# Minibinder variants against an Archangiaceae PIN family protein

The target was the putative toxin-antitoxin system toxin component, PIN family, from Archangiaceae (possibly one domain of it).

Target sequence: MPPSPPTPQAPLSLILDTNVVLDLLLFNDPLARGLSEALSVDKLIAWADRDTLTELERVLTFRDFPREGVNRHALLERYRGLVRLAPEATAPVAGVPRCRDRSDQKFLELAARTGAHWLVSKDRQVLSLADRRGLPFEILSLRQASARLAGFSG

Starting binder: QIFRLTREEFERYRRKLRDAANNRSFSLEFRRAARFMLNRLSGDGEGISDAQREFLAKFLKRLKRKYKKLKKKKKKKQ

This is the structural model for those sequences.
Amino acid sequence: MPPSPPTPQAPLSLILDTNVVLDLLLFNDPLARGLSEALSVDKLIAWADRDTLTELERVLTFRDFPREGVNRHALLERYRGLVRLAPEATAPVAGVPRCRDRSDQKFLELAARTGAHWLVSKDRQVLSLADRRGLPFEILSLRQASARLAGFSG
Amino acid sequence: QIFRLTREEFERYRRKLRDAANNRSFSLEFRRAARFMLNRLSGDGEGISDAQREFLAKFLKRLKRKYKKLKKKKKKKQ
């Protein structure tokens, strides 16, 4: 059976947890290269909201977080330029699983609220939810997201 | 260059970070930083860049200093 021809469609959309954002913007992790490139040319939509932006700001300002040579302002501006701001939540979205790491619940809620296709995470507790039935989005590691993008070259 | 942790190093560092993240003798902010660093060590121990290794090493050094200070406080309190 031949595959269906591709059709014009809305860009793939995703949520990035804070550690993935650091891999993109601070560490220049090779695994994040394809993701970074796709975002920079608007092939992907990455959603953020006030709470996820605030978390990135807090992480970059932790007194004990190593930040020698880190230009926090420039990093935040690069991040704001890569993401689209989601509308504020008006009510919880039904069917979103509860994550044992409560600090990550905001990413799950944002993914459901925006209709994002993927939540990309490095957190074992978030990744453990990937096989849950009825999820309105896929949960992927950075490695899995990178592999999917390599196969998506369109 | 890419630096690969051995399985033993990977698990040892994860244990140290988890212990720090759960140690109520440390401030909430430091415990959150330790939790965040724990999450940076991906589950498969895949190679990390020199920049990522240096970042981890700096935090582990700060963690060691914090434990030394905590040990001194407990000794003086006795």
């Amino acid at each position: 059976m031949p595959p269906s021809p591709p059709t014009p469609q809305a860009p793939l959309s995703l949520i990035l947890d804070t550690n993935v954002v650091l891999d993109l913007l601070l560490f220049n992790d090779p695994l994040a290269r394809g993701l970074s490139e796709a975002l920079s040319v608007d092939k992907l939509i990455a959603w953020a909201d006030r709470d996820t932006l605030t978390e990135l700001e807090r992480v970059l300002t932790f007194r004990d977080f190593p930040r020698e040579g880190v230009n926090r302002h420039a990093l935040l501006e690069r991040y704001r330029g890569l993401v689209r701001l989601a509308p504020e939540a008006t009510a919880p979205v039904a069917g979103v699983p509860r994550c044992r790491d409560r600090s990550d619940q905001k990413f799950l809620e944002l993914a459901a609220r925006t209709g994002a296709h993927w939540l990309v995470s490095k957190d074992r507790q978030v990744l453990s939810l990937a096989d849950r039935r009825g999820l309105p989005f896929e949960i992927l590691s950075l490695r899995q997201a990178s592999a999917r993008l390599a196969g998506f070259s369109g | 260059q890419i630096f690969r942790l051995t399985r033993e190093e990977f698990e040892r560092y994860r244990r140290k970070l988890r212990d720090a993240a759960n140690n109520r003798s440390f401030s909430l902010e430091f415990r959150r930083a330790a939790r965040f660093m724990l999450n940076r060590l991906s589950g498969d121990g895949e190679g990390i860049s020199d920049a990522q290794r240096e970042f981890l090493a700096k935090f582990l050094k700060r963690l060691k200093r914090k434990y030394k200070k905590l040990k001194k406080k407990k000794k003086k309190k006795q």

All structures and effects on binding were predicted by computer, and none was measured.

## A51P

Binder Ala51, in helix 3, had no reliable contacts because the starting design could not be placed confidently on the target. With A51P in place, predicted binding stayed level. The placement remained uncertain, and the starting design stayed the current lead.

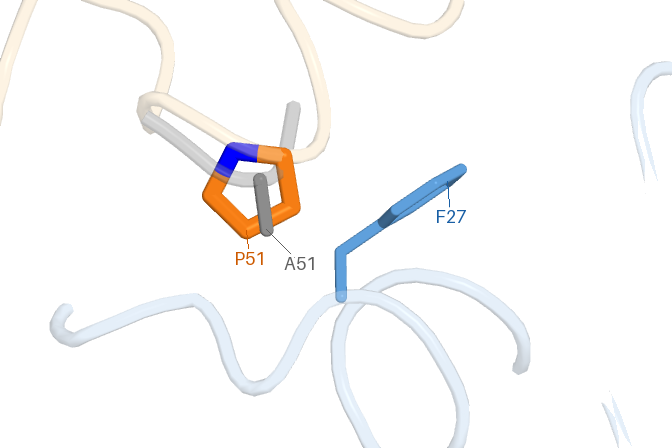
A51P near target Phe27, with the old side chain gray, the new one orange and target residues blue. These views use one predicted model apiece and draw its polar contacts as dashes; only those that persist from model to model count as bonds in the text.

## K77R

Binder Lys77, at the end of helix 3, likewise had no known partner. With K77R, the predicted affinity for the target stayed where it was. Exchanging one positive side chain for another did not settle the pose, and the mutation was dropped.

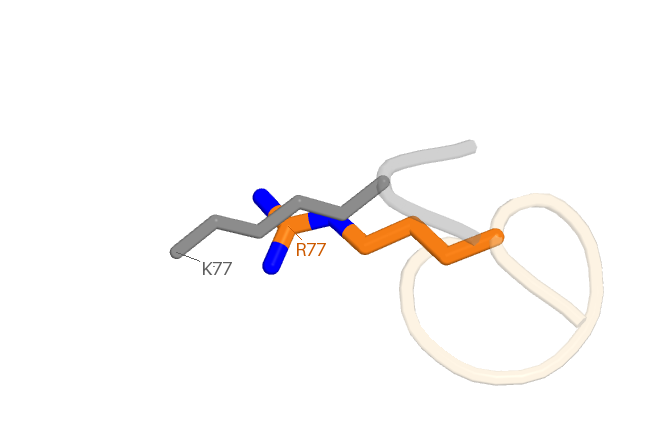
K77R, with the old binder laid onto the new pose and no target residue close enough to draw.

## R62I

Variant R62I replaced another helix 3 residue without defined contacts; predicted affinity matched the current lead. The hydrophobic isoleucine left the binding mode unresolved and was not kept.

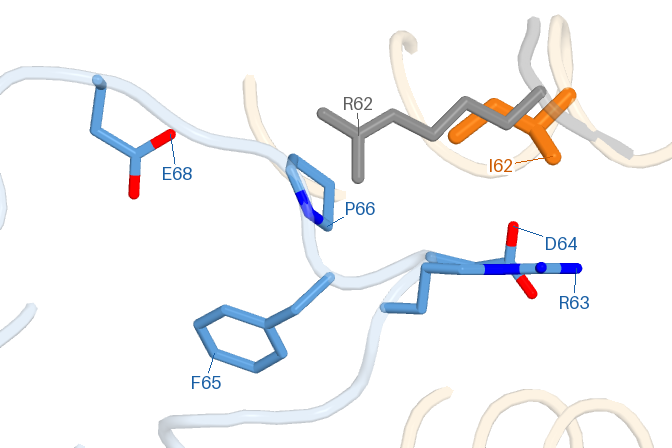
R62I with target residues Arg63 to Pro66 and Glu68.

## F36I

Binder Phe36, in helix 2, had no established contacts either. In terms of predicted binding, F36I made the binder superior to the current lead. A confident pose emerged, with Ile36 against target Leu22, Phe27, Val59 and Phe65. The smaller, branched side chain probably fitted this hydrophobic patch better than a ring. This variant became the current lead.

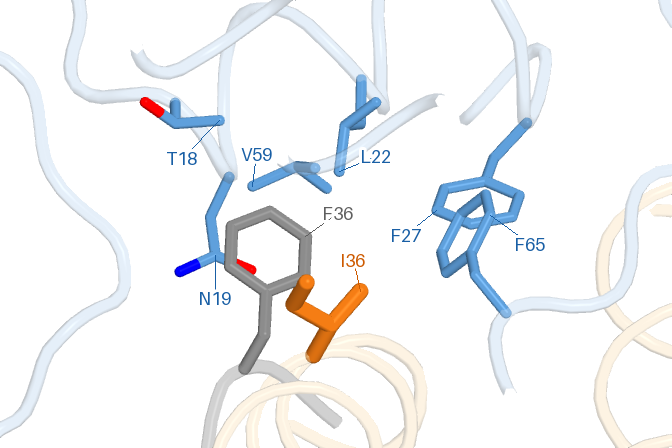
F36I with target Leu22, Phe27, Val59 and Phe65.

## K58N

Binder Lys58, in helix 3, lay against target Pro66 and Glu68 and formed a salt bridge with the latter. With K58N in place, modelled binding stayed level. Asn58 only grazed Pro66, which suggested that the salt bridge contributed little. The mutation was not kept.

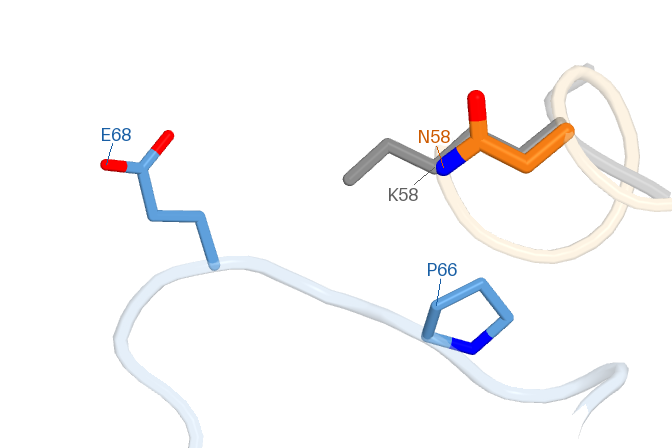
K58N with target Pro66 and Glu68.

## N39L

Binder Asn39, in helix 2, touched target Asn19 and Lys122. With N39L, the computed affinity for the target rose. Leu39 retained only the Asn19 contact, while binder Arg32 gained packing against target Glu55. Leucine favors helices more than asparagine does and may have steadied helix 2. The mutation joined the current lead.

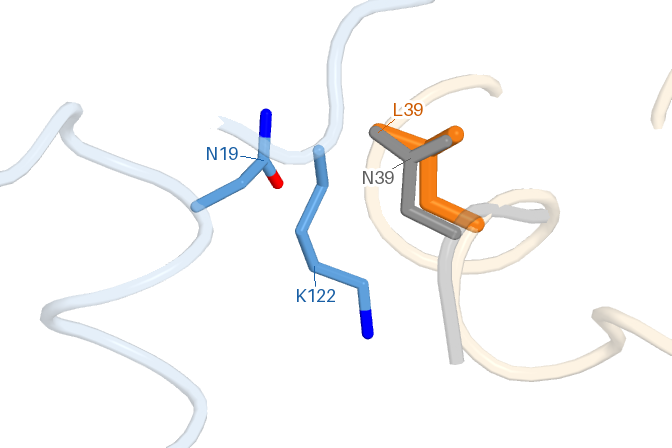
N39L with target Asn19 and Lys122.

## R32K

Binder Arg32, in helix 2, rested on target Phe62 and Glu55, forming a salt bridge with the glutamate. The R32K variant matched the current lead in predicted affinity. Lys32 kept only Phe62, so the contact with Glu55 seemed dispensable here. Arginine was retained.

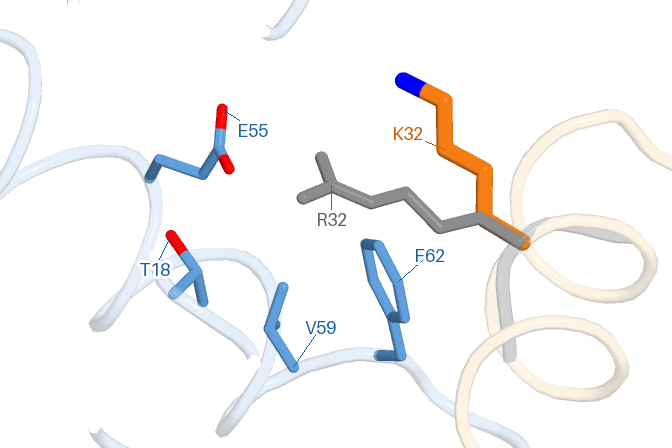
R32K with target Glu55, Val59 and Phe62.

## A33L

Binder Ala33, in helix 2, hardly reached target Phe62 and Phe65. For binding the target, A33L was predicted to make the binder superior to the current lead. Leu33 settled against both rings and Asp64, probably filling space that alanine had left empty. Binder Ile36 lost target Phe65, Phe59 lost Pro66, and Lys58 lost its salt bridge to Glu68, but the variant still became the current lead.

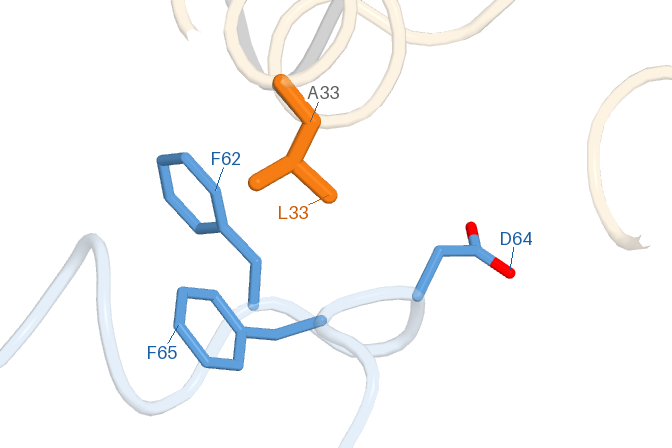
A33L with target Phe62, Asp64 and Phe65.

## L17F, E29D and Q52K

Binder Leu17 (helix 1) had no persistent target contact, Glu29 (helix 2) touched target Phe62, and Gln52 (helix 3) touched target Phe27. With L17F, E29D and Q52K in place, predicted binding fell. The new residues preserved that pattern, and Lys52 added a salt bridge to target Asp29. However, binder Ile36 lost target Leu22 and Ala51 lost Phe27, possibly outweighing the new charge pair. No single mutation could be blamed, and none was kept.

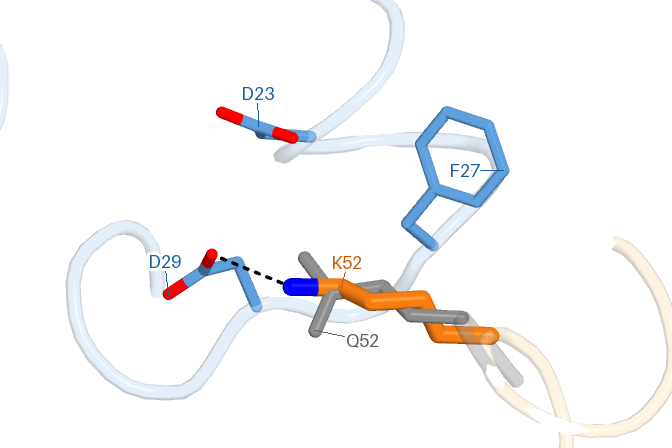
Q52K with target Asp23, Phe27 and Asp29.

## R32Y, R40G and F55Y

Binder Arg32 paired with target Glu55. Binder Arg40, in helix 2, hydrogen-bonded to target Asn19, leaned on Phe27 and formed a salt bridge with Asp23. Binder Phe55, in helix 3, sat among target Leu26, Phe27, Phe65 and Pro66. With R32Y, R40G and F55Y, the predicted affinity fell sharply.

Tyr32 hydrogen-bonded to Glu55, Tyr55 traded Phe65 for Val70, and Gly40 only brushed Asn19 and Lys122. New backbone hydrogen bonds from binder residues 36 and 39 did not compensate. Losing the Arg40 network was a plausible cause, though it was not tested alone. The variant was discarded.

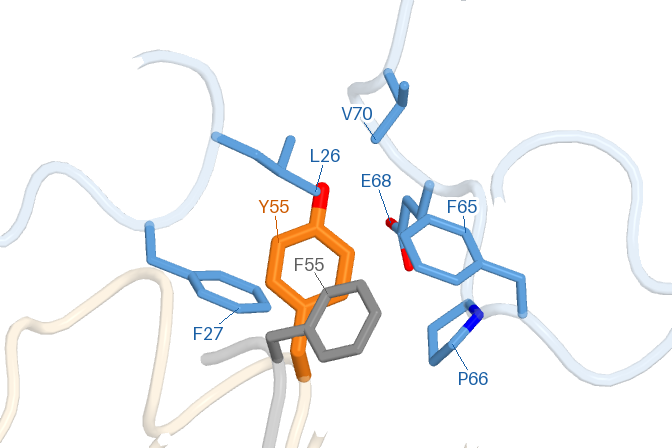
F55Y with target Leu26, Phe27, Phe65, Pro66 and Val70.

## R32H, A51W and R62F

Binder Arg32 contacted target Glu55 and Phe62, and Ala51 touched target Phe27. Binder Arg62 hydrogen-bonded to the backbone of target Asp64, lay against Pro66 and paired with Glu68. The variant with R32H, A51W and R62F had a far lower predicted affinity than the current lead.

Trp51 reached target Leu26 as well, but His32 lost Glu55, and the new binder Phe62 merely rested on Asp64. Backbone hydrogen bonds from binder Ser49 and Lys58 also vanished. These polar losses may together explain the drop, and the set was rejected.

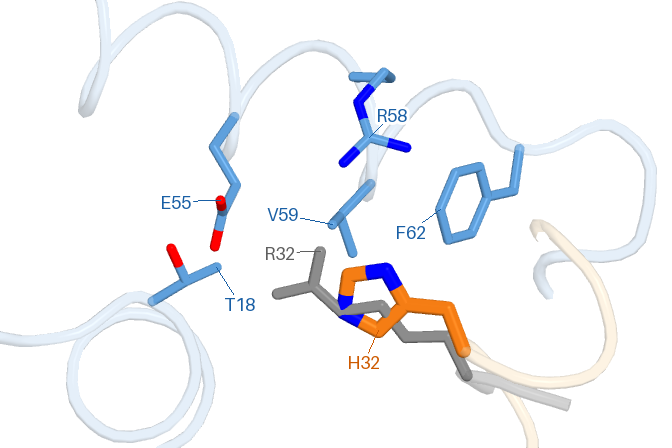
R32H with target Glu55, Arg58, Val59 and Phe62.

## A51P again

Binder Ala51 now had a defined position against target Phe27. In terms of predicted binding, A51P left the binder on par with the current lead. Pro51 also touched target Asn28, and binder Leu39 and Arg40 reached target Lys122, without evident benefit. A compact residue seemed to be tolerated here, but alanine stayed.

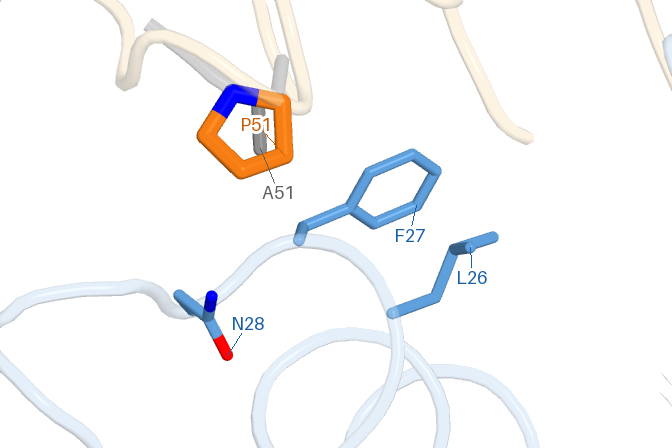
A51P with target Leu26, Phe27 and Asn28.

## L33R, E46K and K66R

Binder Leu33 covered target Phe62, Asp64 and Phe65. Binder Glu46, in a loop, formed a salt bridge with target Arg143, and Lys66, in helix 3, formed one with Asp64. With L33R, E46K and K66R in place, predicted binding fell steeply. The binder could no longer be positioned reliably. A charge among aromatic rings and a charge reversal facing Arg143 were both plausible causes. None of the mutations was kept.

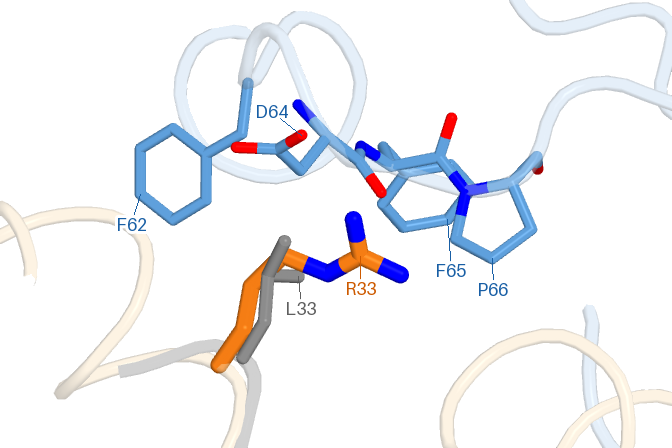
L33R, with the variant laid onto the earlier design's pose beside target Phe62, Asp64, Phe65 and Pro66.

## R62F

Binder Arg62 engaged the target loop through Asp64, Pro66 and Glu68. With R62F alone, the computed affinity dropped greatly. The pose became uncertain, probably because a phenyl ring cannot hydrogen-bond to the Asp64 backbone and suits this acidic stretch poorly. This mutation could therefore have accounted for the earlier loss alongside R32H and A51W. It was discarded.

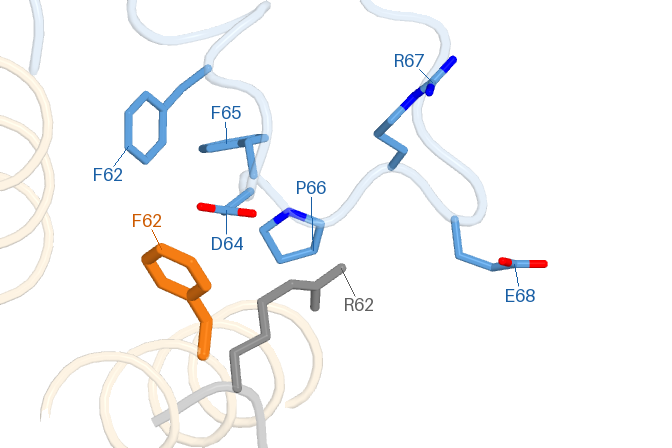
R62F with target Asp64, Pro66 and Glu68.

## F30Y

Binder Phe30, in helix 2, lay against target Asp64. Variant F30Y showed decreased predicted affinity relative to the current lead. Tyr30 kept that contact, while binder Arg62 lost its packing against Asp64 and binder Leu39 and Phe59 gained contacts elsewhere. These shifts did not clearly explain the decline. Phenylalanine stayed.

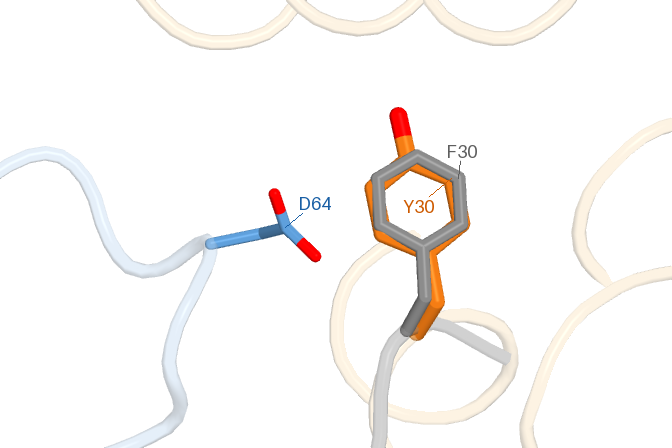
F30Y with target Asp64.

## S49N, K58Q and R62H

Binder Ser49, in a loop, hydrogen-bonded to the backbone of target Phe27, as Lys58 did to that of Glu68 and Arg62 to that of Asp64. In terms of predicted binding, S49N, K58Q and R62H made the binder superior to the current lead.

All these bonds survived, and Gln58 added one to the backbone of target Arg67. Binder Leu33 reached target Pro66, and Leu39 and Arg40 reached Lys122. His62 gave up Pro66 and the Glu68 salt bridge, suggesting that backbone bonding mattered more than charge there. No mutation could be credited separately, and all were carried forward.

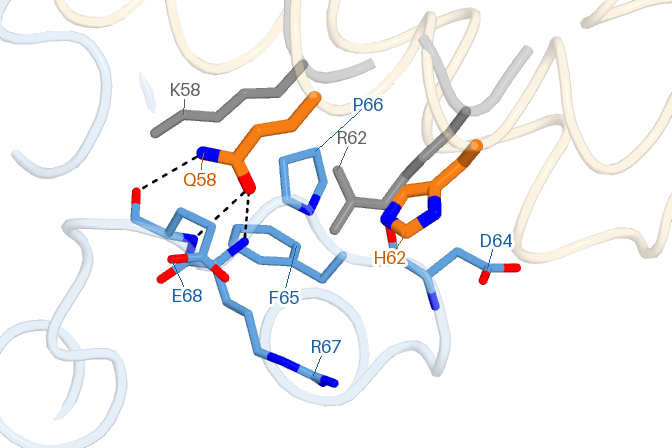
K58Q and R62H with target residues Asp64 to Glu68.

## A51L

Binder Ala51 still touched target Phe27. With A51L in place, modelled binding fell. Leu51 added target Asn28, as proline had, but binder Leu33 lost target Pro66. The bulkier side chain may have nudged the binder out of position, and it was not kept.

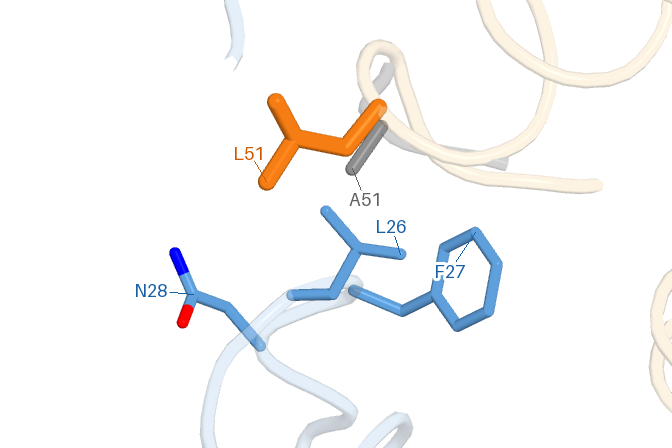
A51L with target Leu26, Phe27 and Asn28.

## R32K, L39N and Q52K

Binder Arg32 contacted target Glu55, Val59 and Phe62, Leu39 contacted Asn19 and Lys122, and Gln52 contacted Phe27. With R32K, L39N and Q52K, the predicted affinity fell a long way.

Lys32 kept the Glu55 salt bridge but lost Val59, Asn39 scarcely met its neighbors, and Lys52 again paired with target Asp29. Since R32K alone had been neutral and N39L helpful in earlier backgrounds, the return to asparagine was a likely contributor. The set was dropped.

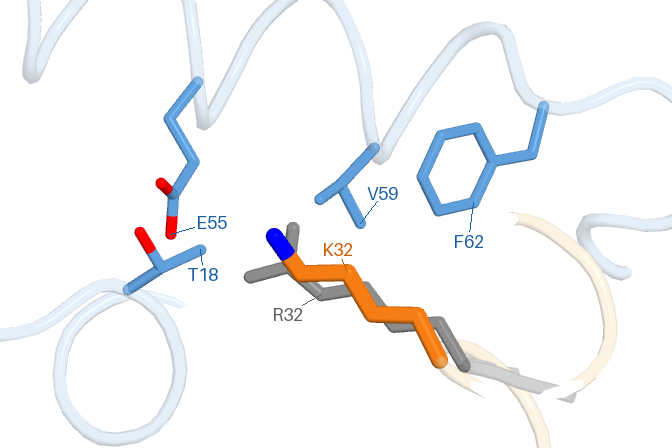
R32K with target Glu55, Val59 and Phe62.

## Final design

The best design carried A33L, F36I, N39L, S49N, K58Q and R62H. It had a confidently modelled interface and far better predicted binding than the start.

Final binder: QIFRLTREEFERYRRKLRDAANNRSFSLEFRRLARIMLLRLSGDGEGINDAQREFLAQFLKHLKRKYKKLKKKKKKKQ

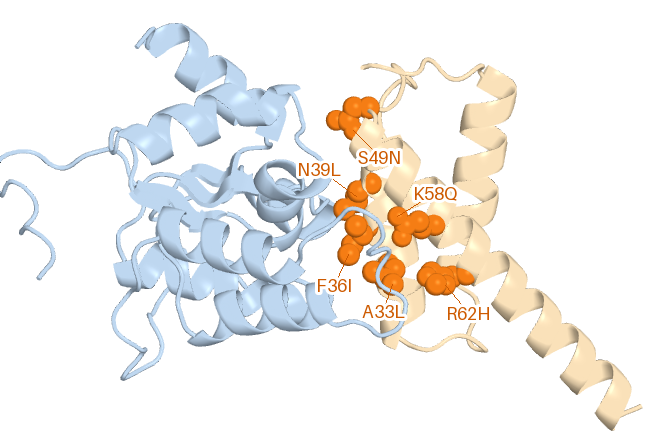
The final complex, with the target pale blue, the binder pale orange and side chains that differ from the start as orange spheres.

## What the predictions favored

The predictions favored hydrophobic coverage of target Leu22, Leu26, Phe27, Phe62, Phe65 and Pro66, provided by binder Leu33, Ile36 and Phe55. Isoleucine outperformed phenylalanine at binder position 36, and leucine outperformed alanine at 33 and asparagine at 39.

Around this core, they favored polar side chains able to hydrogen-bond to the target backbone: binder Asn49 to Phe27, Gln58 to Arg67 and Glu68, and His62 to Asp64. Binder Arg40 also engaged target Asn19 and Asp23, and Lys66 paired with Asp64, although neither was tested alone. Position 32 accepted arginine or lysine, and position 51 suited a compact residue.

The clearest substitutions to avoid were phenylalanine at binder position 62, leucine at 51 and tyrosine at 30. Glycine at 40, arginine at 33 and lysine at 52 were suspect, but appeared only in combinations. Salt bridges alone were a poor guide, since several were lost at no predicted cost and the one gained with target Asp29 appeared only in variants predicted to bind more weakly.